Biochemist: Which surface of the target, a YqcC-like domain-containing protein from an unclassified Halothiobacillus, does this 64-residue minibinder cover?

Target: MGGAIMASKTPSASELFSLLDEIAHILREIGLNTERPTDAAMASTAPFCFDTLAFHAWLEWVFLPRMQQTIEQERNLAAPCNIAPLAEYQFATYAEPTHHLLALLTELDTQINAYFHLPMENQK

Starting binder: PPLTKEEKEERIKELLEELSEEFRAFRKENPGLDPTEQQFLYFVMEFGGFAAQFKEILKEPEEQ

Structural biologist: Its two helices cover the target's S44–F50 loop, a hydrophobic patch around W58, F63 and M67 with R66 alongside, and the stretch from L77 to Y89. Every structure and binding outcome here is a prediction, with no experimental measurement behind it.

Biochemist: What does M45E/G49P/F54L/L58M do to the starting binder?

Structural biologist: It is predicted to strengthen binding, so this design becomes the parent sequence. Binder L54 adds target P85 to its contacts with L86 and Y89, while the flexible M58 reaches target P85 and E88 as well as Y89. Binder E45 and P49 meet target A78 and K124, respectively. Broader coverage may help, but no single mutation can take the credit.

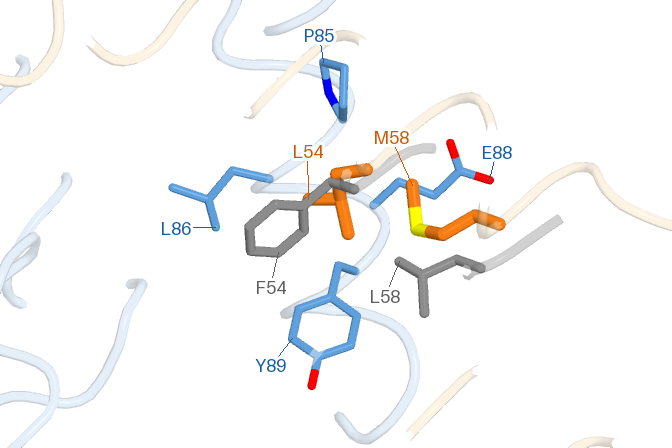
F54L and L58M beside target P85, L86, E88 and Y89, with old side chains gray, new ones orange and target residues blue. Here and below, any dashes link polar atoms that lie close in one sampled model; only those that persist from model to model count as bonds in the text.

Biochemist: What about A51L?

Structural biologist: Predicted binding is weaker. Leucine keeps target N82 but trades P85 for L86, and binder L19, V44 and L54 lose contacts. The extra bulk probably disturbs the fit, so alanine stays.

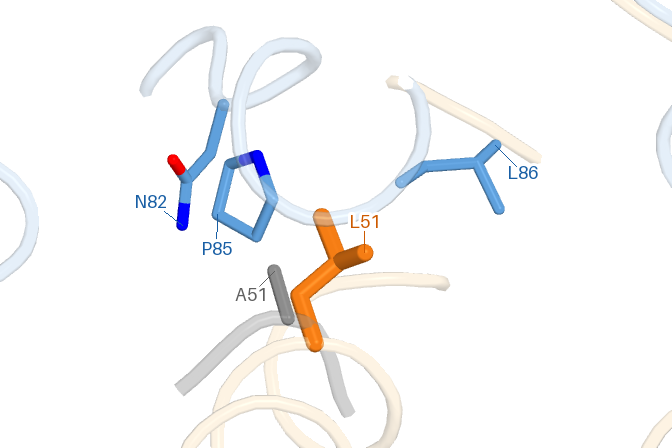
A51L beside target N82, P85 and L86.

Biochemist: And V44S?

Structural biologist: The modelled interface deteriorates, and the parent sequence stands. Valine's nonpolar contact with target L77 gives way to a hydrogen bond between the binder's backbone and that of target A79. In this background, the exchange apparently does not pay.

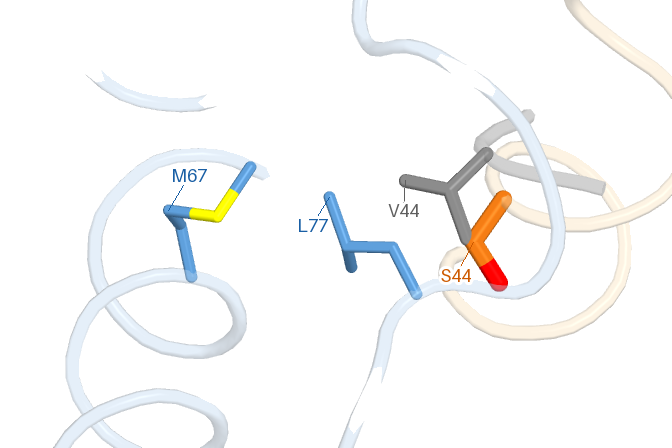
V44S beside target M67 and L77.

Biochemist: How does Y42F/G48H fare?

Structural biologist: Predicted binding is stronger, and both mutations carry forward. Binder F42 rests against target P47, which tyrosine only grazes. Where glycine offers no side chain, H48 lies against target P80 and hydrogen-bonds to E121. Either change could be responsible.

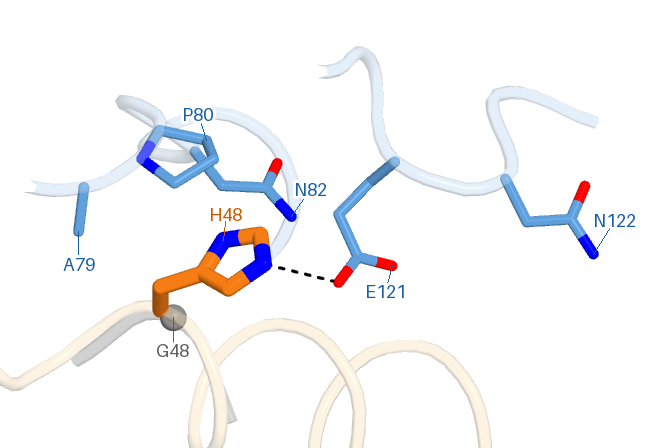
G48H beside target A79, P80, N82, E121 and N122.

Biochemist: What happens with V44S/K55H?

Structural biologist: The modelled interface improves, giving a new parent sequence. Binder S44 again trades target L77 for the backbone bond to A79. H55 touches target P85 and N122, without lysine's hydrogen bond to the latter, and binder F43 gains target C81 while losing F48. Serine now has both K55H and Y42F/G48H for company, so its effect may depend on context, or K55H may outweigh its cost.

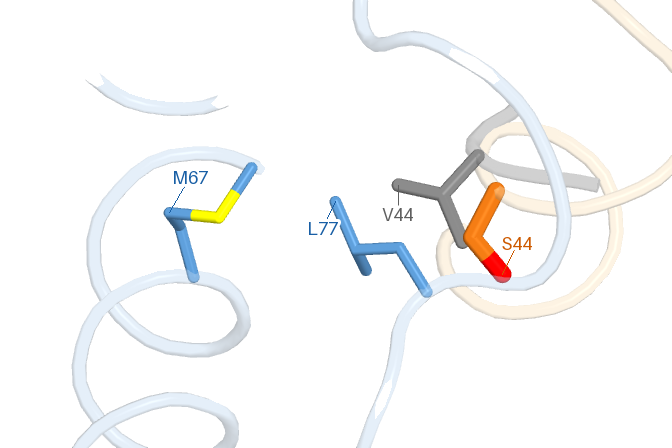
V44S beside target M67 and L77.

Biochemist: And T36V/H48I?

Structural biologist: This is predicted to weaken binding greatly, so neither is kept. Valine resembles threonine in shape but lacks the hydroxyl that bonds to target R66. Isoleucine spreads along target A79 to N82 but leaves E121. The lost polar contacts may matter more than the added packing.

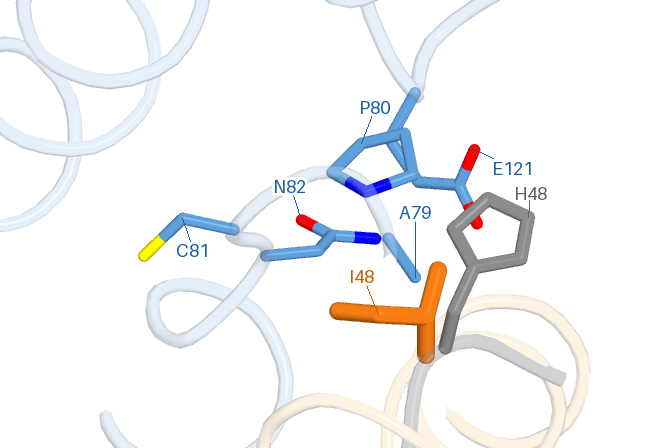
H48I beside target A79, P80, C81, N82 and E121.

Biochemist: What does D34E/Q39L do?

Structural biologist: Predicted binding is far weaker. Binder Q39 hydrogen-bonds to the target backbone at S44, A46 and F48, which a leucine side chain cannot do. The longer E34 keeps its charge but loses the salt bridge to target R66. New packing by binder F47 and F50 apparently cannot compensate.

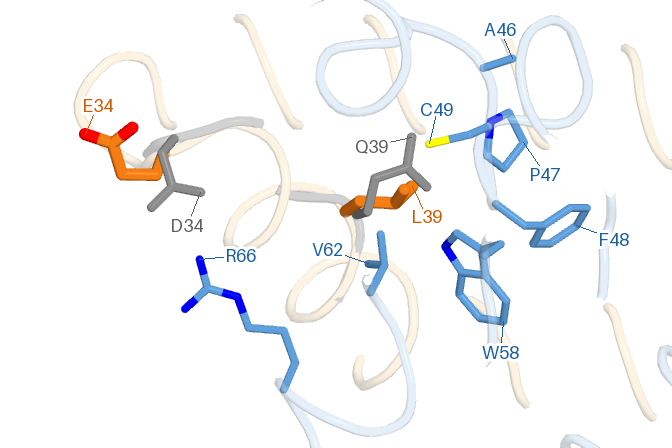
Q39L and D34E beside target A46, P47, F48, C49, W58, V62 and R66.

Biochemist: How about F43I/H48L?

Structural biologist: The modelled interface deteriorates sharply. The ring of binder F43 nestles among target F63, C81 and I83, whereas the smaller, branched isoleucine reaches only W58. L48 keeps target P80 but swaps E121 for N82. An underfilled hydrophobic site is plausible, though the effects cannot be separated.

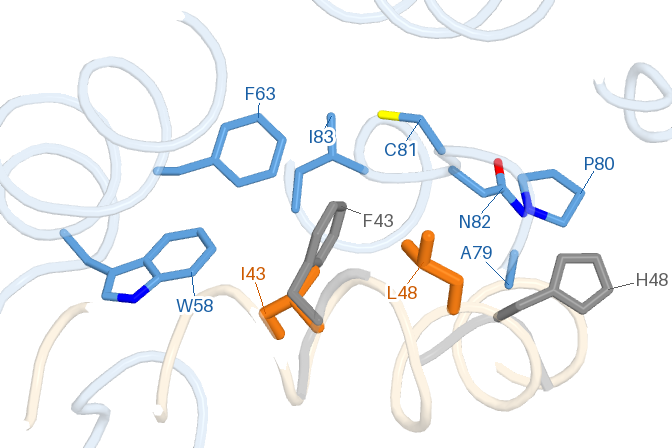
F43I and H48L beside target W58, F63 and A79 through I83.

Biochemist: And I12T/F23L/F40W/H48N?

Structural biologist: Predicted binding is much weaker, and the binder cannot be placed reliably. In the parent sequence, I12 touches target Y89, F23 covers target T45 to P47, F40 sits among target F63, R66, M67 and L77, and H48 meets target P80 and E121. With all those sites altered, the cause stays unclear.

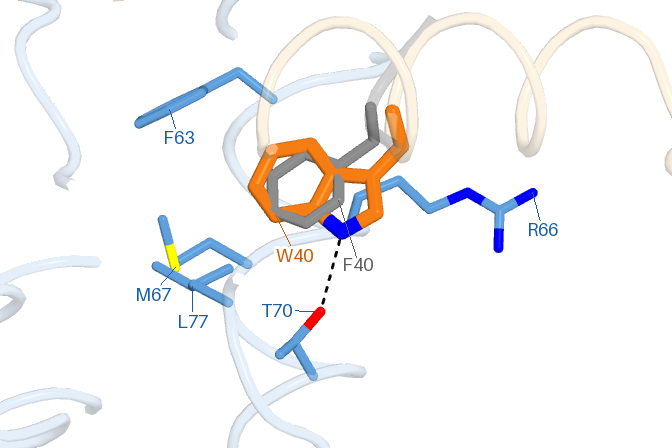
F40W beside target F63, R66, M67, T70 and L77.

Biochemist: What comes of S20A/F23L/F40L/E45A?

Structural biologist: It too is predicted to weaken binding greatly, leaving no dependable bound structure. In the parent sequence, S20 only brushes the target loop and E45 touches target A78. Shrinking both phenylalanines removes broad nonpolar surfaces, which seems the likelier cost.

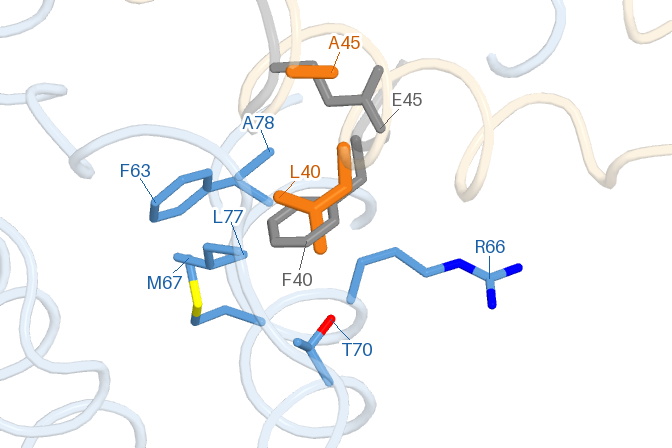
F40L and E45A beside target F63, R66, M67, T70, L77 and A78.

Biochemist: And F40L/A51T?

Structural biologist: The modelled interface deteriorates severely. Binder L40 retains only target R66, losing the hydrophobic F63, M67 and L77. T51 adds a hydrogen bond to target N82, which either fails to compensate or comes with unwelcome bulk.

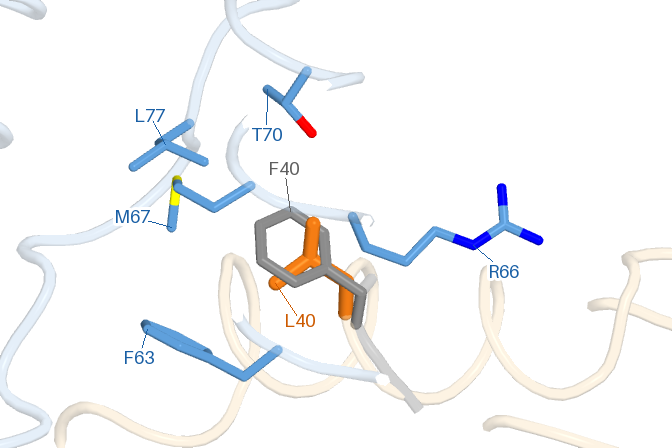
F40L beside target F63, R66, M67, T70 and L77.

Biochemist: What about F23L/F40K?

Structural biologist: Predicted binding is far weaker, with no trustworthy arrangement of the complex. Lysine would bring a positive charge into a largely hydrophobic site beside target R66, and leucine would remove the ring covering target P47. Both explanations are inferred from the old contacts.

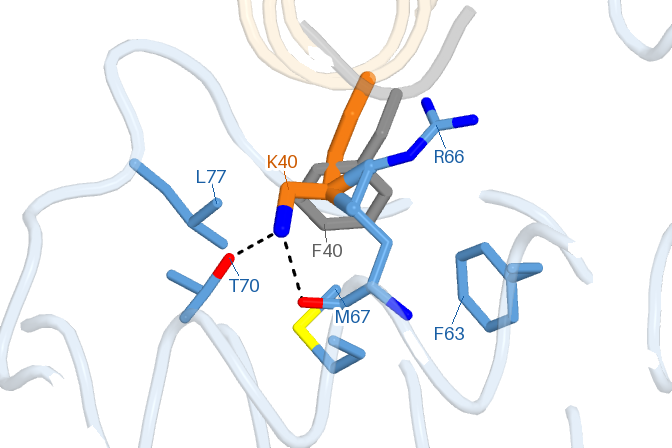
F40K beside target F63, R66, M67, T70 and L77.

Biochemist: How does F42E/A51T fare?

Structural biologist: The pair is predicted to weaken binding substantially. Glutamate abandons target P47, whose nonpolar ring suits an aromatic partner. Binder T51 hydrogen-bonds to both the backbone and side chain of target N82, so added hydrogen bonds do not guarantee a better design.

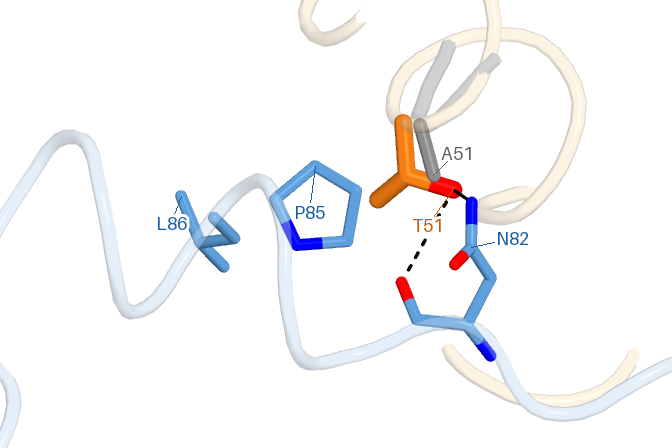
A51T beside target N82, P85 and L86.

Biochemist: And R27P/F42N/F43Y/H48N?

Structural biologist: Predicted binding is much weaker, and the binder's position becomes uncertain. Proline may disrupt the first helix where R27 touches target T45, and tyrosine would bring a hydroxyl near target F63 and I83. The asparagines replace rings that lie against target P47 and P80. Any of these could contribute.

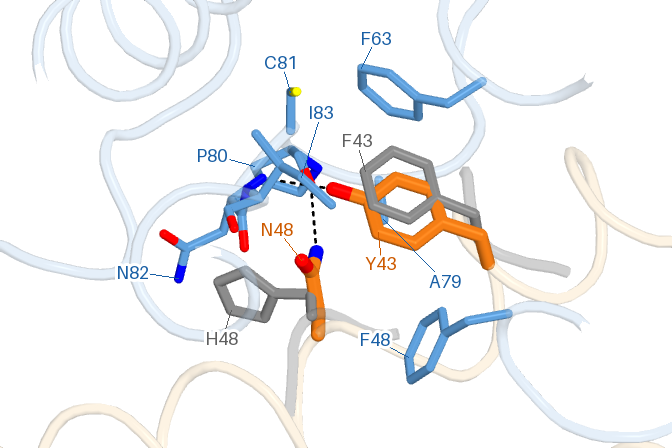
F43Y and H48N beside target F48, F63 and A79 through I83.

Biochemist: What does E9V/R27Y/Q39Y/H55Q do?

Structural biologist: The modelled interface deteriorates so far that new contacts cannot be trusted. Valine cannot keep binder E9's hydrogen bond to target Y89, and tyrosine is unlikely to reproduce Q39's bonds to the target loop. The other mutations alter residues touching target T45, P85 and N122, so no single cause is isolated.

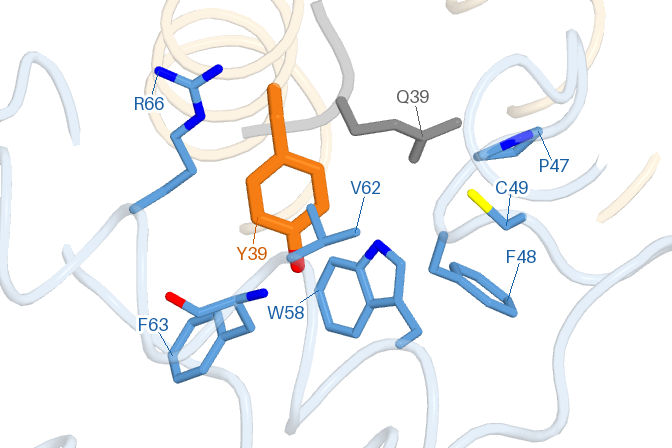
Q39Y, laid onto the earlier design's pose, beside target P47, F48, C49, W58, V62, F63 and R66.

Biochemist: How about L19F/A51K?

Structural biologist: Predicted binding is far weaker, even though binder F19 touches target F48 as well as P47. K51 still meets target N82, but binder F43 loses target C81 and binder S44 loses its backbone bond to A79. The long lysine may push that target loop away.

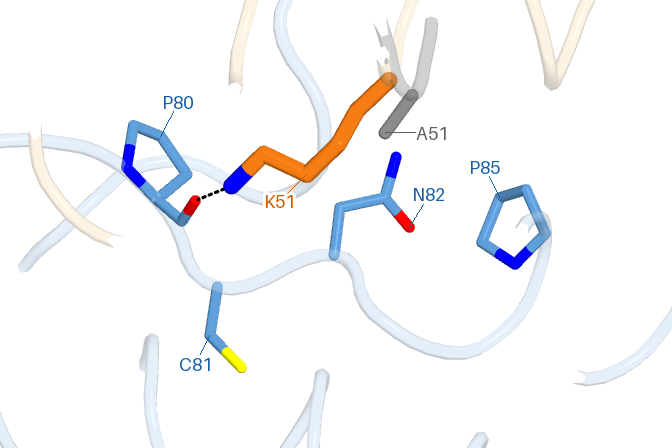
A51K beside target P80, C81, N82 and P85.

Biochemist: And P35R/Q39W?

Structural biologist: This is predicted to weaken binding greatly, and no reliable complex emerges. Binder P35 sits against target A43 at the start of the second helix, a natural place for proline. Tryptophan probably crowds the space where Q39 bonds to the target loop, though arginine may also contribute.

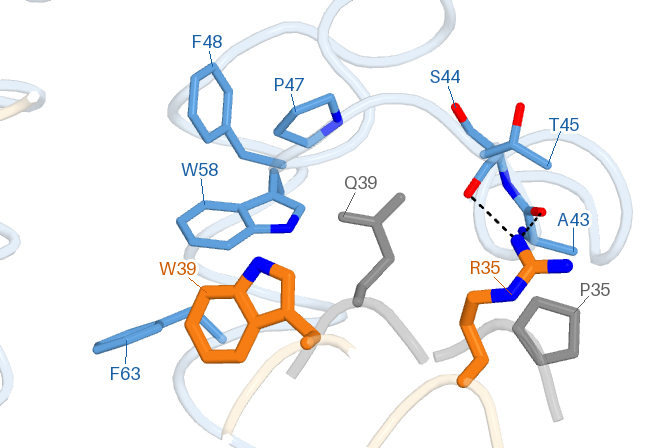
Q39W and P35R beside target A43, S44, T45, P47, F48, W58 and F63.

Biochemist: What happens with F40Q?

Structural biologist: The modelled interface deteriorates sharply. Glutamine hydrogen-bonds to the backbone of target V62 and stays against R66, but leaves F63, M67 and L77. Binder D34 also loses its salt bridge. This single mutation suggests that the site needs phenylalanine's nonpolar ring, consistent with the designs carrying leucine, lysine or tryptophan there.

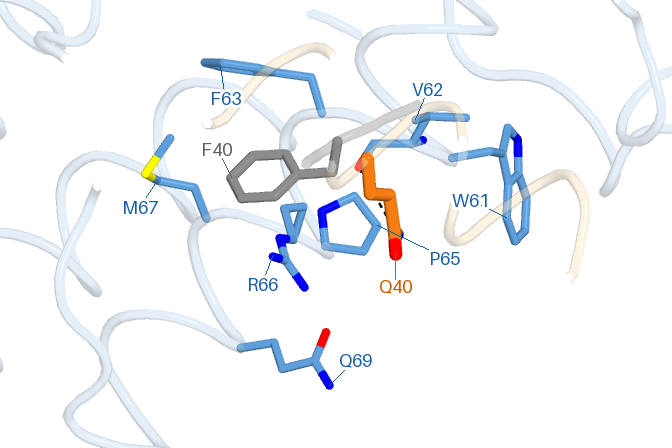
F40Q beside target W61, V62, F63, P65, R66, M67 and Q69.

Biochemist: And E46K, on the same parent sequence?

Structural biologist: Predicted binding is stronger, and the mutation is kept. Neither side chain touches the target consistently. Target F48 gains binder F43 and loses binder L16, but the contacts do not explain the improvement.

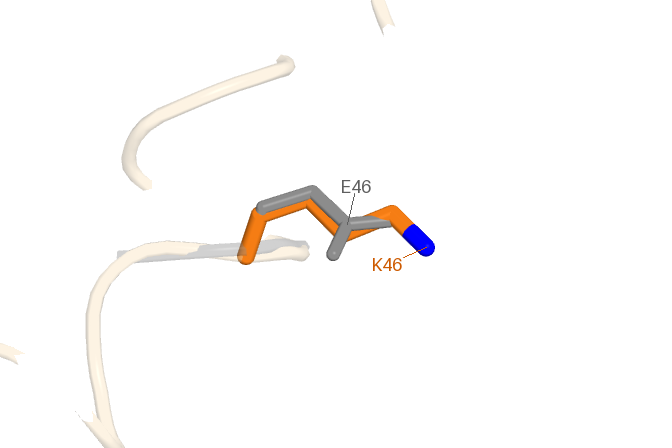
E46K, with no target residue close enough to be drawn.

Biochemist: Which design is best overall?

Structural biologist: That one, carrying Y42F/V44S/M45E/E46K/G48H/G49P/F54L/K55H/L58M. Its predicted binding is far stronger than the starting binder's, and its interface is modelled with confidence.

Final binder: PPLTKEEKEERIKELLEELSEEFRAFRKENPGLDPTEQQFLFFSEKFHPFAAQLHEIMKEPEEQ

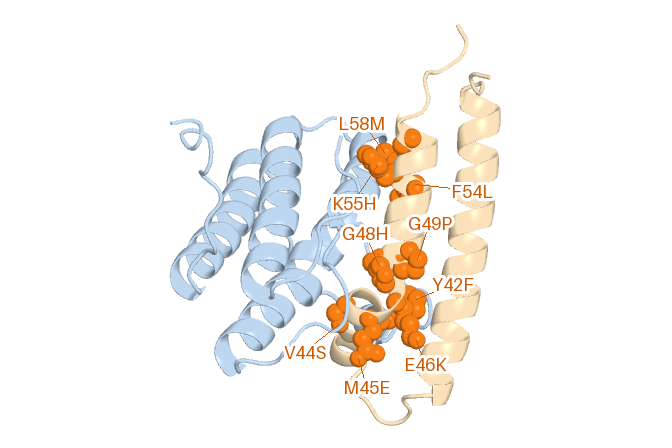
The final complex, with the target pale blue, the binder pale orange and side chains that differ from the start as orange spheres.

Biochemist: So what does this target want from a binder?

Structural biologist: The predictions favor phenylalanines at binder positions 40 and 43, filling the hydrophobic surface around target F63, with the clearest case for F40. Binder F23 and F42 supply rings against target P47. Polar contacts accompany them: binder Q39 bonds to the target loop's backbone, while D34 and T36 engage target R66. Farther along, the favored binder has H48 beside target P80, a small A51, and nonpolar L54 and M58 against target Y89, while its S44 is favored only in combination.

The predictions argue against bulk at binder position 51, polar or charged replacements for the central rings, and giving up the contacts of D34, T36, Q39 or H48 for extra packing. Most of those lessons come from combined mutations, so they remain inferences about each position.